An aspartate flanked by hydrophobic side chains was the most distinctive residue of this largely helical site. It belonged to the target, a PqqD family protein from Bacteriovoracales, possibly represented here by a single domain.

Target sequence: MKIDLNKDVVYFMDEETLVITDLNADAKAYRVSGSLAKFSYELFQGNSTFTKLSKKFKEDEVKQLKSFLKDLESLSILRLSESAD

The starting binder, an antibody Fv: VH: QVQLVESGGGLIQPGGSLRLSCAASGFSIDYRYMSWVRQAPGKGLEWVSVIDYGDDSYYADSVKGRFTISRDNSKNTLYLQMNSLRAEDTAVYYCARWIYFLRVFFYWGQGTLVTVSS VL: QSALTQPPSASGSPGQSVTISCTGTSSDIGNSDYISWYQQHPGKAPKLMIYEVSKRPSGVPDRFSGSKSGNTASLTVSGLQAEDEADYYCSSAAGKGSYIVFGGGTKLTVL

Here is the predicted structure of the unmutated complex.
């Protein structure tokens, strides 16, 4: 699974909360906490692959992340593509 | 573009069984929450069932034990198996994409009519 | 549990504002941020208009607004237009995989 954030989407950590802002949607912001925030932030930084990061988390946490990323895709925050890893 | 297309509706007698299908295109249903919502003629919306990212299923009390939600990811298709049908199950059945993060029905199909009549 | 309570009808003239109420329990409305509104034209599927009490999805005009006070959520349609004539449903959801409830619907007539 490969993640491509759409341009004009910005993100940052506010303490332990990931804030995702879509500048093309009147700067609408989404706030995420817990393991989803940590996993998503590391993935968005581009310093590791989904496969490598997923090994650091429990199987259910990885499934929750996949579901969350697909929600973000439906909201046009990012695009998902098949990964060759 | 995203599209949900329901099929399998029709006329059935009380006590009968019917299987609805919802073919999704423009997105993969795998690891996504998918739902059925129904609307009796001239009435309001009623949530029927949801399947979560891990294939656990949840049902409204009115259909629990009679209806089964499932999916086939290789066909990108959601199903609703309806058994022991009753007249009050007469409705248009909508397939919907449930965005759990926002708790909304974001994409809807155009529905398929199920009529349960003796 | 029980459906959310909406007035069965509402009306207004072109250019006016109309507010549709949605009343429930503290668990369904008062303490929930997961309140949404759907518009449905005759013979069509519902369309999401408001999520998270007051937020608009892309493509929904800003004359549609949502709010909450106590156990009552409200949808306000300002600058009323003929195409706003439709049925409107509020919805509440709480928890993972929990029940989702709708209001009974409000038929909005543009006079």
């Amino acid at each position: 699974m490969k993640i491509d954030l759409n341009k004009d989407v910005v993100y940052f950590m506010d303490e332990e909360t990931l804030v995702i802002t879509d500048l093309n949607a009147d700067a609408k912001a989404y706030r995420v906490s817990g393991s989803l925030a940590k996993f998503s932030y590391e993935l968005f930084q581009g310093n590791s692959t989904f496969t490598k990061l997923s090994k650091k988390f429990k199987e259910d946490e990885v499934k929750q992340l996949k579901s969350f990323l697909k929600d973000l895709e439906s909201l046009s925050i990012l695009r998902l593509s098949e990964s060759a890893d | 573009q995203v599209q949900l297309v329901e099929s399998g509706g029709g006329l059935i007698q009380p006590g009968g069984s019917l299987r609805l299908s919802c073919a999704a295109s423009g997105f993969s249903i795998d690891y996504r929450y998918m739902s059925w919502v129904r609307q009796a003629p001239g009435k309001g919306l009623e949530w029927v069932s949801v399947i979560d990212y891990g294939d656990d299923s949840y049902y409204a009390d009115s259909v629990k034990g009679r209806f089964t939600i499932s999916r086939d990811n290789s066909k990108n298709t959601l199903y609703l198996q309806m058994n022991s049908l009753r007249a009050e199950d007469t409705a248009v059945y909508y397939c919907a994409r449930w965005i759990y993060f926002l708790r909304v029905f974001f994409y809807w199909g155009q529905g398929t009519l199920v009529t349960v009549s003796s | 549990q029980s459906a959310l309570t909406q007035p069965p009808s509402a009306s207004g003239s072109p250019g006016q504002s109309v507010t549709i109420s949605c009343t429930g329990t503290s668990s369904d409305i008062g303490n929930s941020d997961y309140i949404s509104w759907y518009q449905q034209h005759p013979g069509k599927a519902p369309k999401l208009m408001i999520y998270e009490v007051s937020k608009r999805p892309s493509g929904v005009p800003d004359r549609f607004s949502g709010s909450k006070s106590g156990n009552t959520a409200s949808l306000t349609v300002s600058g009323l237009q003929a195409e706003d004539e439709a049925d409107y449903y509020c919805s509440s959801a709480a928890g993972k995989g929990s029940y989702i409830v709708f209001g009974g619907g409000t038929k909005l007539t543009v006079l």

Binder residues carry the prefix H: or L: for the heavy or light chain and are numbered sequentially along each, while target residues have no prefix. Every structure and binding outcome described here was computed rather than measured.

In the starting model, that aspartate, D71, formed a salt bridge with H:R97. The third heavy-chain loop, CDR-H3, lay against it and against Y30, F68 and L75, while CDR-H1 and CDR-H2 followed the helical surface from D60 to E73.

## Candidate 1: H:Y31V/H:I99L

H:Y31 in CDR-H1 had rested against K63, K66 and K70, and H:I99 in CDR-H3 against D71 and L75. The predicted verdict on H:Y31V/H:I99L was a loss. No reliable pose emerged. Valine may have been too short to replace the ring, or leucine the wrong shape, but their effects could not be separated. The starting design remained the running best.

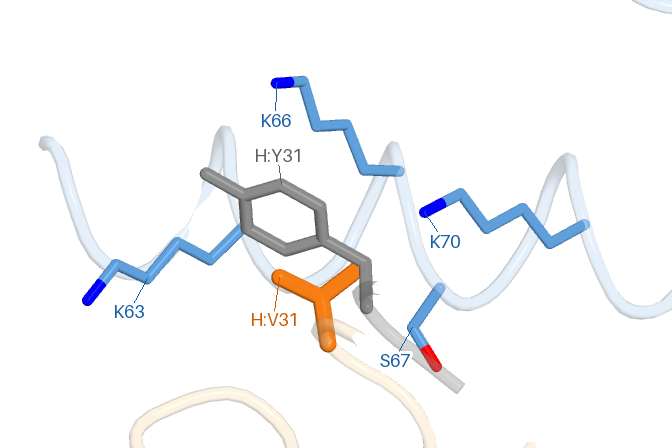
H:Y31V beside K63, K66, S67 and K70, with the old side chain gray, the new one orange and target residues blue. In every panel, a dashed line is a polar contact in that particular model; only those that persist from model to model count as bonds in the text.

## Candidate 2: H:S28G/L:K55E

H:S28 in CDR-H1 had only grazed K70, as L:K55 in CDR-L2 had grazed A29. Carrying H:S28G/L:K55E, the binder was predicted to attach more firmly. L:E55 formed a salt bridge with K28, H:D30 traded its backbone hydrogen bond to K70 for a salt bridge, and new hydrogen bonds joined H:R32 to S74 and L:Y51 to K28. Reversing a positive charge near a target lysine plausibly helped, although the glycine may have contributed. Both substitutions were carried forward.

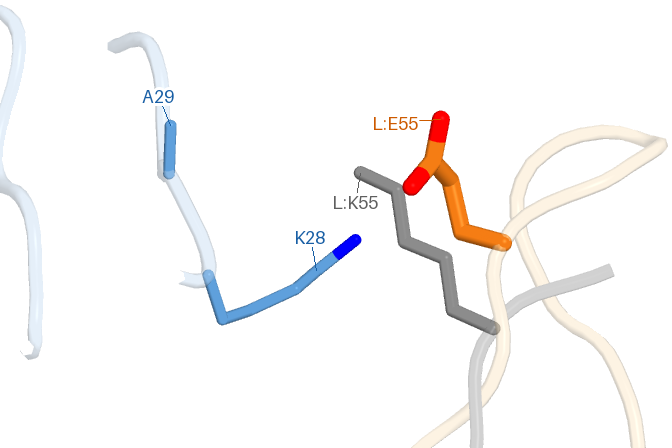
L:K55E with target residues K28 and A29.

## Candidate 3: H:M34L

H:M34 in CDR-H1 had made no lasting contact with the target. H:M34L left the modelled hold tighter than that of the running best. Leucine made no steady contact either, and the hydrogen bond from L:Y51 to K28 disappeared, so the contacts did not explain the gain. The substitution was kept.

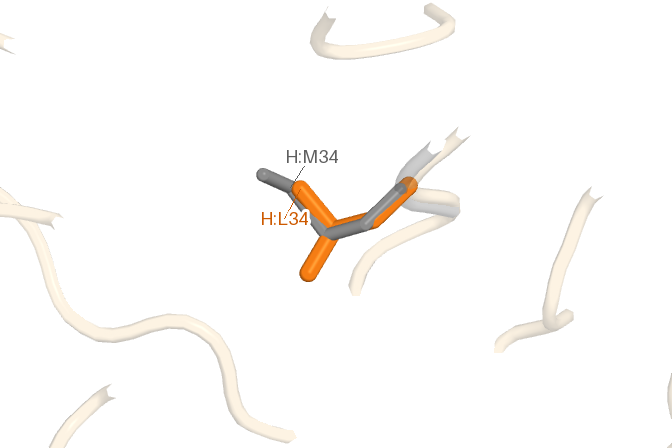
H:M34L, with no target residue close enough to draw.

## Candidate 4: H:Y100N

H:Y100 in CDR-H3 had merely brushed D71. The computed effect of H:Y100N on binding was favorable. Asparagine touched D71 just as lightly, leaving no new contact to credit. A smaller residue may have suited the loop's conformation, and it joined the running best.

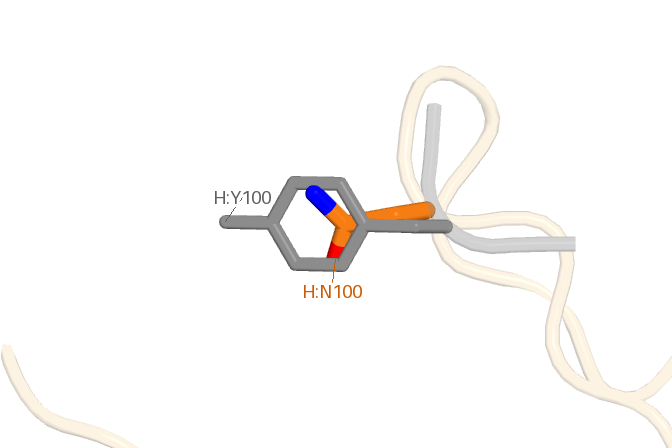
H:Y100N, with no target residue within drawing range.

## Candidate 5: H:L102D

H:L102 in CDR-H3 had leaned on Y30. For H:L102D, the predicted verdict was a large loss, and the complex could not be modelled with confidence. Aspartate probably removed hydrophobic packing while placing a charge where shedding water would be costly. Leucine stayed.

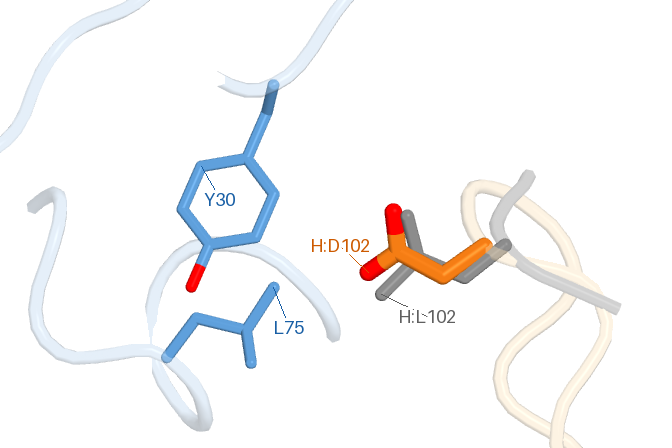
H:L102D laid onto the earlier design's pose, with Y30 and L75.

## Candidate 6: H:Y53G

H:Y53 in CDR-H2 had hydrogen-bonded to D60 and Q64 while lying against both, as well as K63 and S67. With H:Y53G, the binder was expected to attach less firmly. Glycine retained only a faint contact with S67. New polar contacts elsewhere, including a salt bridge from H:R32 to E73, apparently could not repay the loss of the ring and its hydroxyl. The tyrosine was retained.

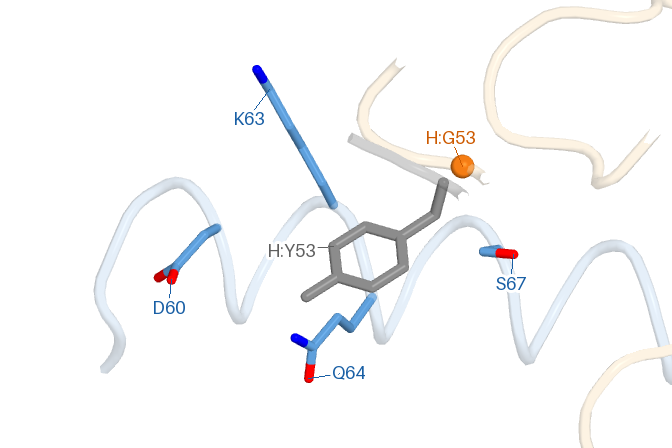
H:Y53G facing D60, K63, Q64 and S67.

## Candidate 7: L:Y51W

The framework residue L:Y51 had skimmed K28 and Y30. L:Y51W left the predicted hold about as it was. The larger tryptophan ring settled against both residues, which suggested that extra contact at this spot was worth little. The running best did not change.

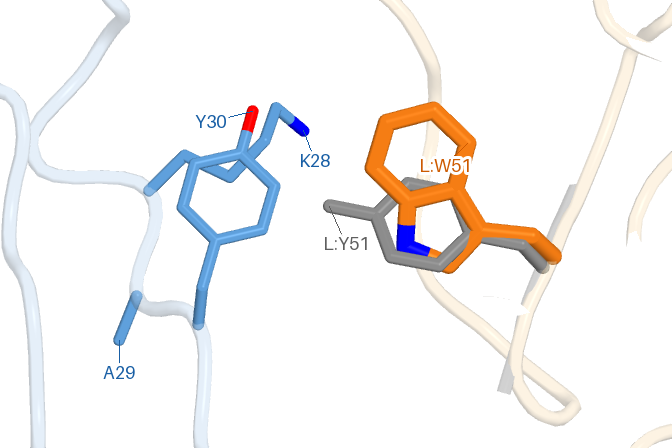
L:Y51W beside K28, A29 and Y30.

## Candidate 8: H:Y53R/L:R56E

H:Y53 had hydrogen-bonded to D60 and Q64, and L:R56 in CDR-L2 had bonded to K28 through its backbone. The computed effect of H:Y53R/L:R56E was strongly unfavorable. L:E56 preserved the backbone bond, while H:R53 formed a salt bridge with D60 and lay along K63, Q64 and S67. That bridge may have been a poor exchange for the tyrosine's rigid ring and hydrogen bonds, especially near the positive K63, though L:R56E could have shared the blame. Neither was kept.

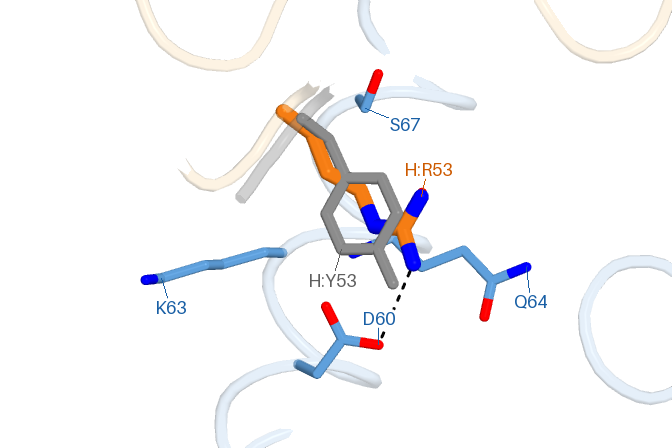
H:Y53R with D60, K63, Q64 and S67.

## Candidate 9: H:Y33T/H:Y53R

H:Y33 in CDR-H1 had lightly touched S67, part of the surface covered by H:Y53. The modelled verdict on H:Y33T/H:Y53R was a large loss, with no dependable pose to inspect. A second setback involving H:R53 strengthened the suspicion against it, although it was never tested alone. The pair was dropped.

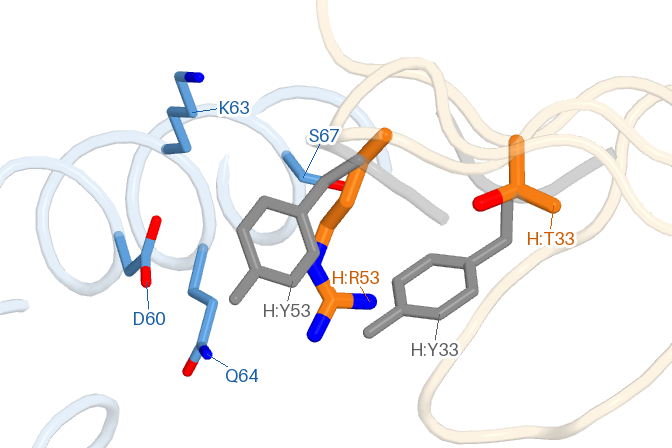
H:Y33T/H:Y53R with D60, K63, Q64 and S67.

## Candidate 10: L:D28N

L:D28 in CDR-L1 had no regular partner on the target. Carrying L:D28N, the binder was predicted to attach with about equal firmness. Asparagine found no partner either, so this charge seemed to matter little. The running best stood.

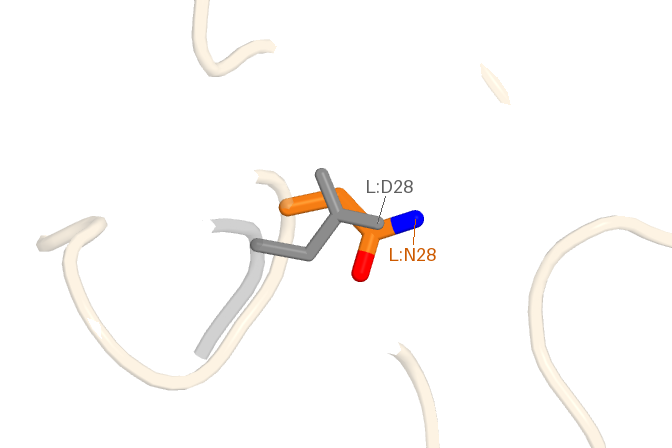
L:D28N, with no target residue near enough to show.

## Candidate 11: H:F101M

H:F101 in CDR-H3 had nestled among Y30, F68, D71, L72 and L75. H:F101M left the computed hold essentially unchanged. Methionine reached the same residues, and both its backbone and that of H:N100 bonded to D71. Salt bridges also appeared from H:R32 to E73 and from L:E52 to K28, without evident net benefit. A flexible hydrophobic side chain could apparently stand in for the ring, but the running best kept phenylalanine.

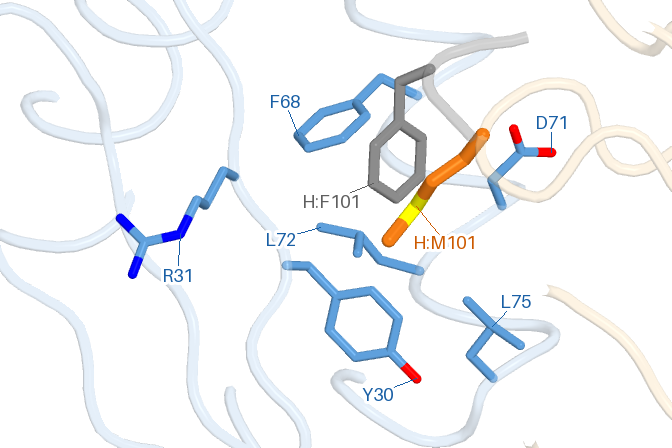
H:F101M among Y30, F68, D71, L72 and L75.

## Candidate 12: H:F101W/L:R56Y

H:F101 had occupied that mostly hydrophobic patch, while the backbone of L:R56 had bonded to K28. The predicted effect of H:F101W/L:R56Y was unfavorable. Tryptophan kept the old contacts, reached V32 and hydrogen-bonded to D71, whereas L:Y56 lost the backbone bond and only grazed K28. Either crowding by the larger ring or the weakened light-chain contact could have been responsible. Both substitutions were set aside.

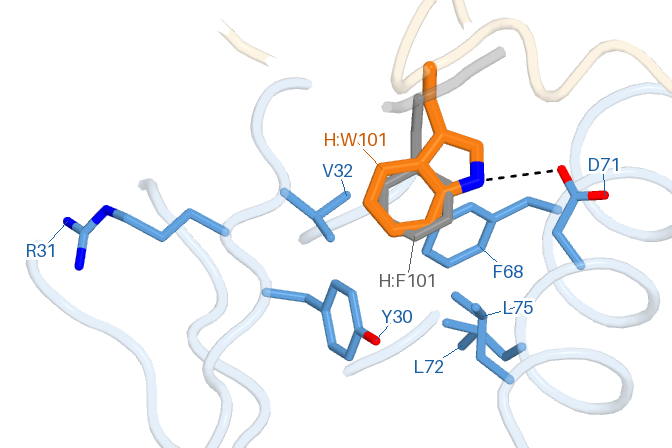
H:F101W among Y30, V32, F68, D71, L72 and L75.

## Candidate 13: H:Y31F

H:Y31 had stretched across K63, K66, S67 and K70, with its backbone bonded to S67. For H:Y31F, the computed verdict was neutral. Phenylalanine reproduced all these contacts, implying that the hydroxyl was dispensable and that the ring did the work, probably against the hydrocarbon stems of the lysines. Tyrosine remained in the running best.

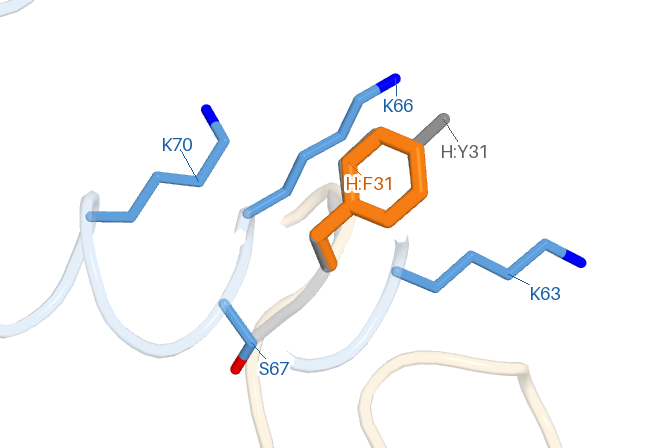
H:Y31F against K63, K66, S67 and K70.

## Candidate 14: H:R32D/H:Y53Q

H:R32 in CDR-H1 had lain against K70, formed a salt bridge with D71 and hydrogen-bonded to S74, while H:Y53 had bonded to D60 and Q64. With H:R32D/H:Y53Q, the binder was expected to attach less firmly. H:D32 scarcely reached K70, H:Q53 retained only packing against K63, and H:Y31 no longer packed against K70. Backbone bonds gained by H:G28 and H:N100 seemingly did not compensate. Either substitution could have caused the decline, and neither was adopted.

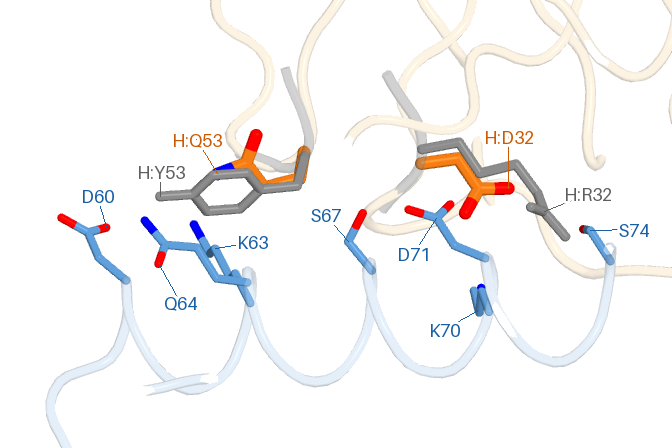
H:R32D/H:Y53Q with D60, K63, Q64, S67, K70, D71 and S74.

## Candidate 15: H:D30N/H:Y31N

In CDR-H1, H:D30 had paired with the charge of K70, while H:Y31 had covered K63, K66, S67 and K70. H:D30N/H:Y31N left the predicted hold looser. H:N30 offered K70 a backbone hydrogen bond in place of the salt bridge. H:N31 kept the backbone bond to S67 but packed only against K66, and H:Y53 lost its bond to Q64. Removing the charge, the ring or both was the likely cause. The pair was discarded.

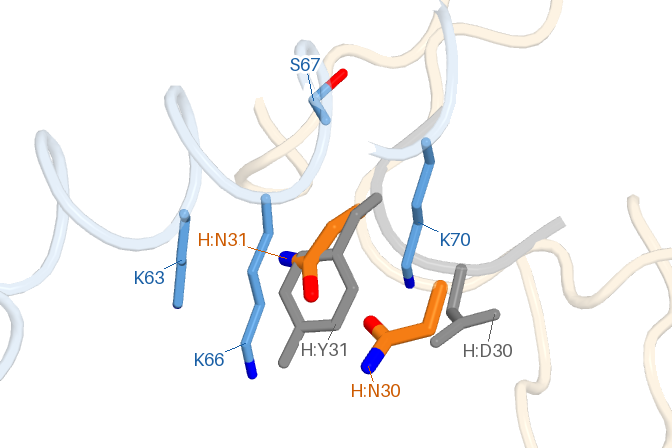
H:D30N/H:Y31N beside K63, K66, S67 and K70.

## Candidate 16: H:W98I

H:W98 in CDR-H3 had made no persistent target contact. The modelled effect of H:W98I on binding was favorable. Isoleucine only brushed D71, but the backbone of H:N100 gained a hydrogen bond to that aspartate. The smaller side chain may have let the loop settle better. The bond alone was an incomplete explanation, since it had also appeared in candidates that did not improve. H:W98I entered the running best.

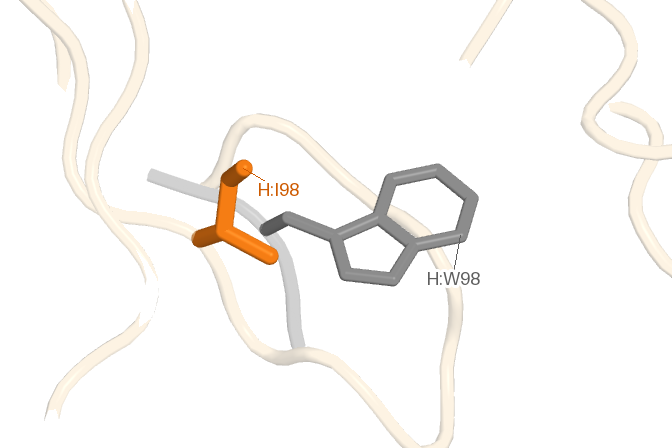
H:W98I, with no target residue close enough to include.

## Candidate 17: H:Y31G

The ring of H:Y31 had still spanned K63, K66, S67 and K70. The predicted verdict on H:Y31G was a loss. Glycine kept only the backbone bond to S67, and H:D30 exchanged its salt bridge with K70 for a backbone bond, although H:R97 gained a hydrogen bond to S74. Together with the tolerated phenylalanine and the losses involving valine and asparagine, this pointed to a need for an aromatic ring. The substitution was not kept.

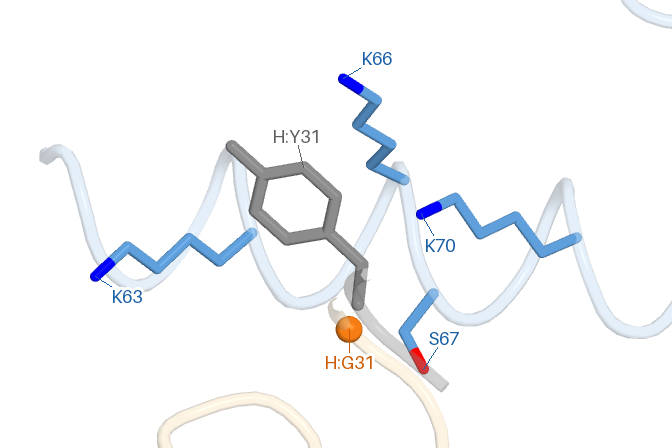
H:Y31G facing K63, K66, S67 and K70.

## The resulting design

The best design overall was candidate 16, which carried H:S28G/H:M34L/H:W98I/H:Y100N/L:K55E. It was predicted to bind far better than the start, and its interface was modelled with confidence.

Final sequence: VH: QVQLVESGGGLIQPGGSLRLSCAASGFGIDYRYLSWVRQAPGKGLEWVSVIDYGDDSYYADSVKGRFTISRDNSKNTLYLQMNSLRAEDTAVYYCARIINFLRVFFYWGQGTLVTVSS VL: QSALTQPPSASGSPGQSVTISCTGTSSDIGNSDYISWYQQHPGKAPKLMIYEVSERPSGVPDRFSGSKSGNTASLTVSGLQAEDEADYYCSSAAGKGSYIVFGGGTKLTVL

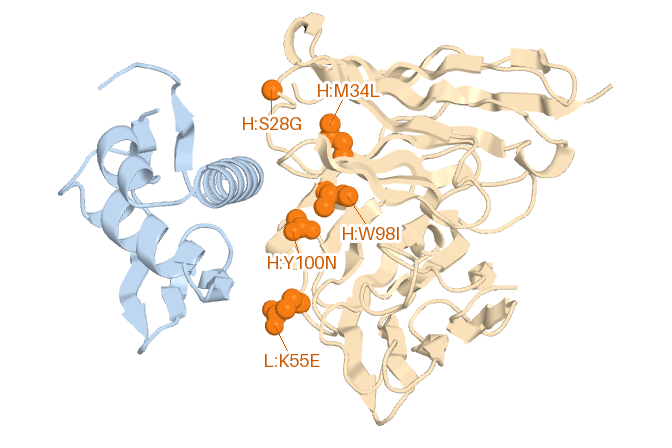
The whole final complex, with the target pale blue, the binder pale orange and side chains that differ from the start as orange spheres.

The predictions favored aromatic side chains along the target's helical face: tyrosine or phenylalanine at H:31 across the lysines, and tyrosine at H:53 for both packing and hydrogen bonds to D60 and Q64. The patch around Y30, F68 and L75 suited hydrophobic residues, with phenylalanine or methionine at H:101 and leucine at H:102. H:I99 and H:F106 completed that packing, though neither was tested alone.

Around this core, the favored design placed acidic residues at H:30 and L:55, opposite K70 and K28, and kept H:R32 against K70 and S74. These positions were only ever changed in pairs, so their individual worth was less certain. The gains traceable to single substitutions came from H:L34, H:I98 and H:N100, which hardly touched the target and may have helped shape the loops.

The models argued against removing the rings at H:31 and H:53 or putting aspartate at H:102, and more tentatively against arginine at H:53. They also gave no reason to add bulk at H:101 or L:51, where candidates with more contact showed no better predicted binding.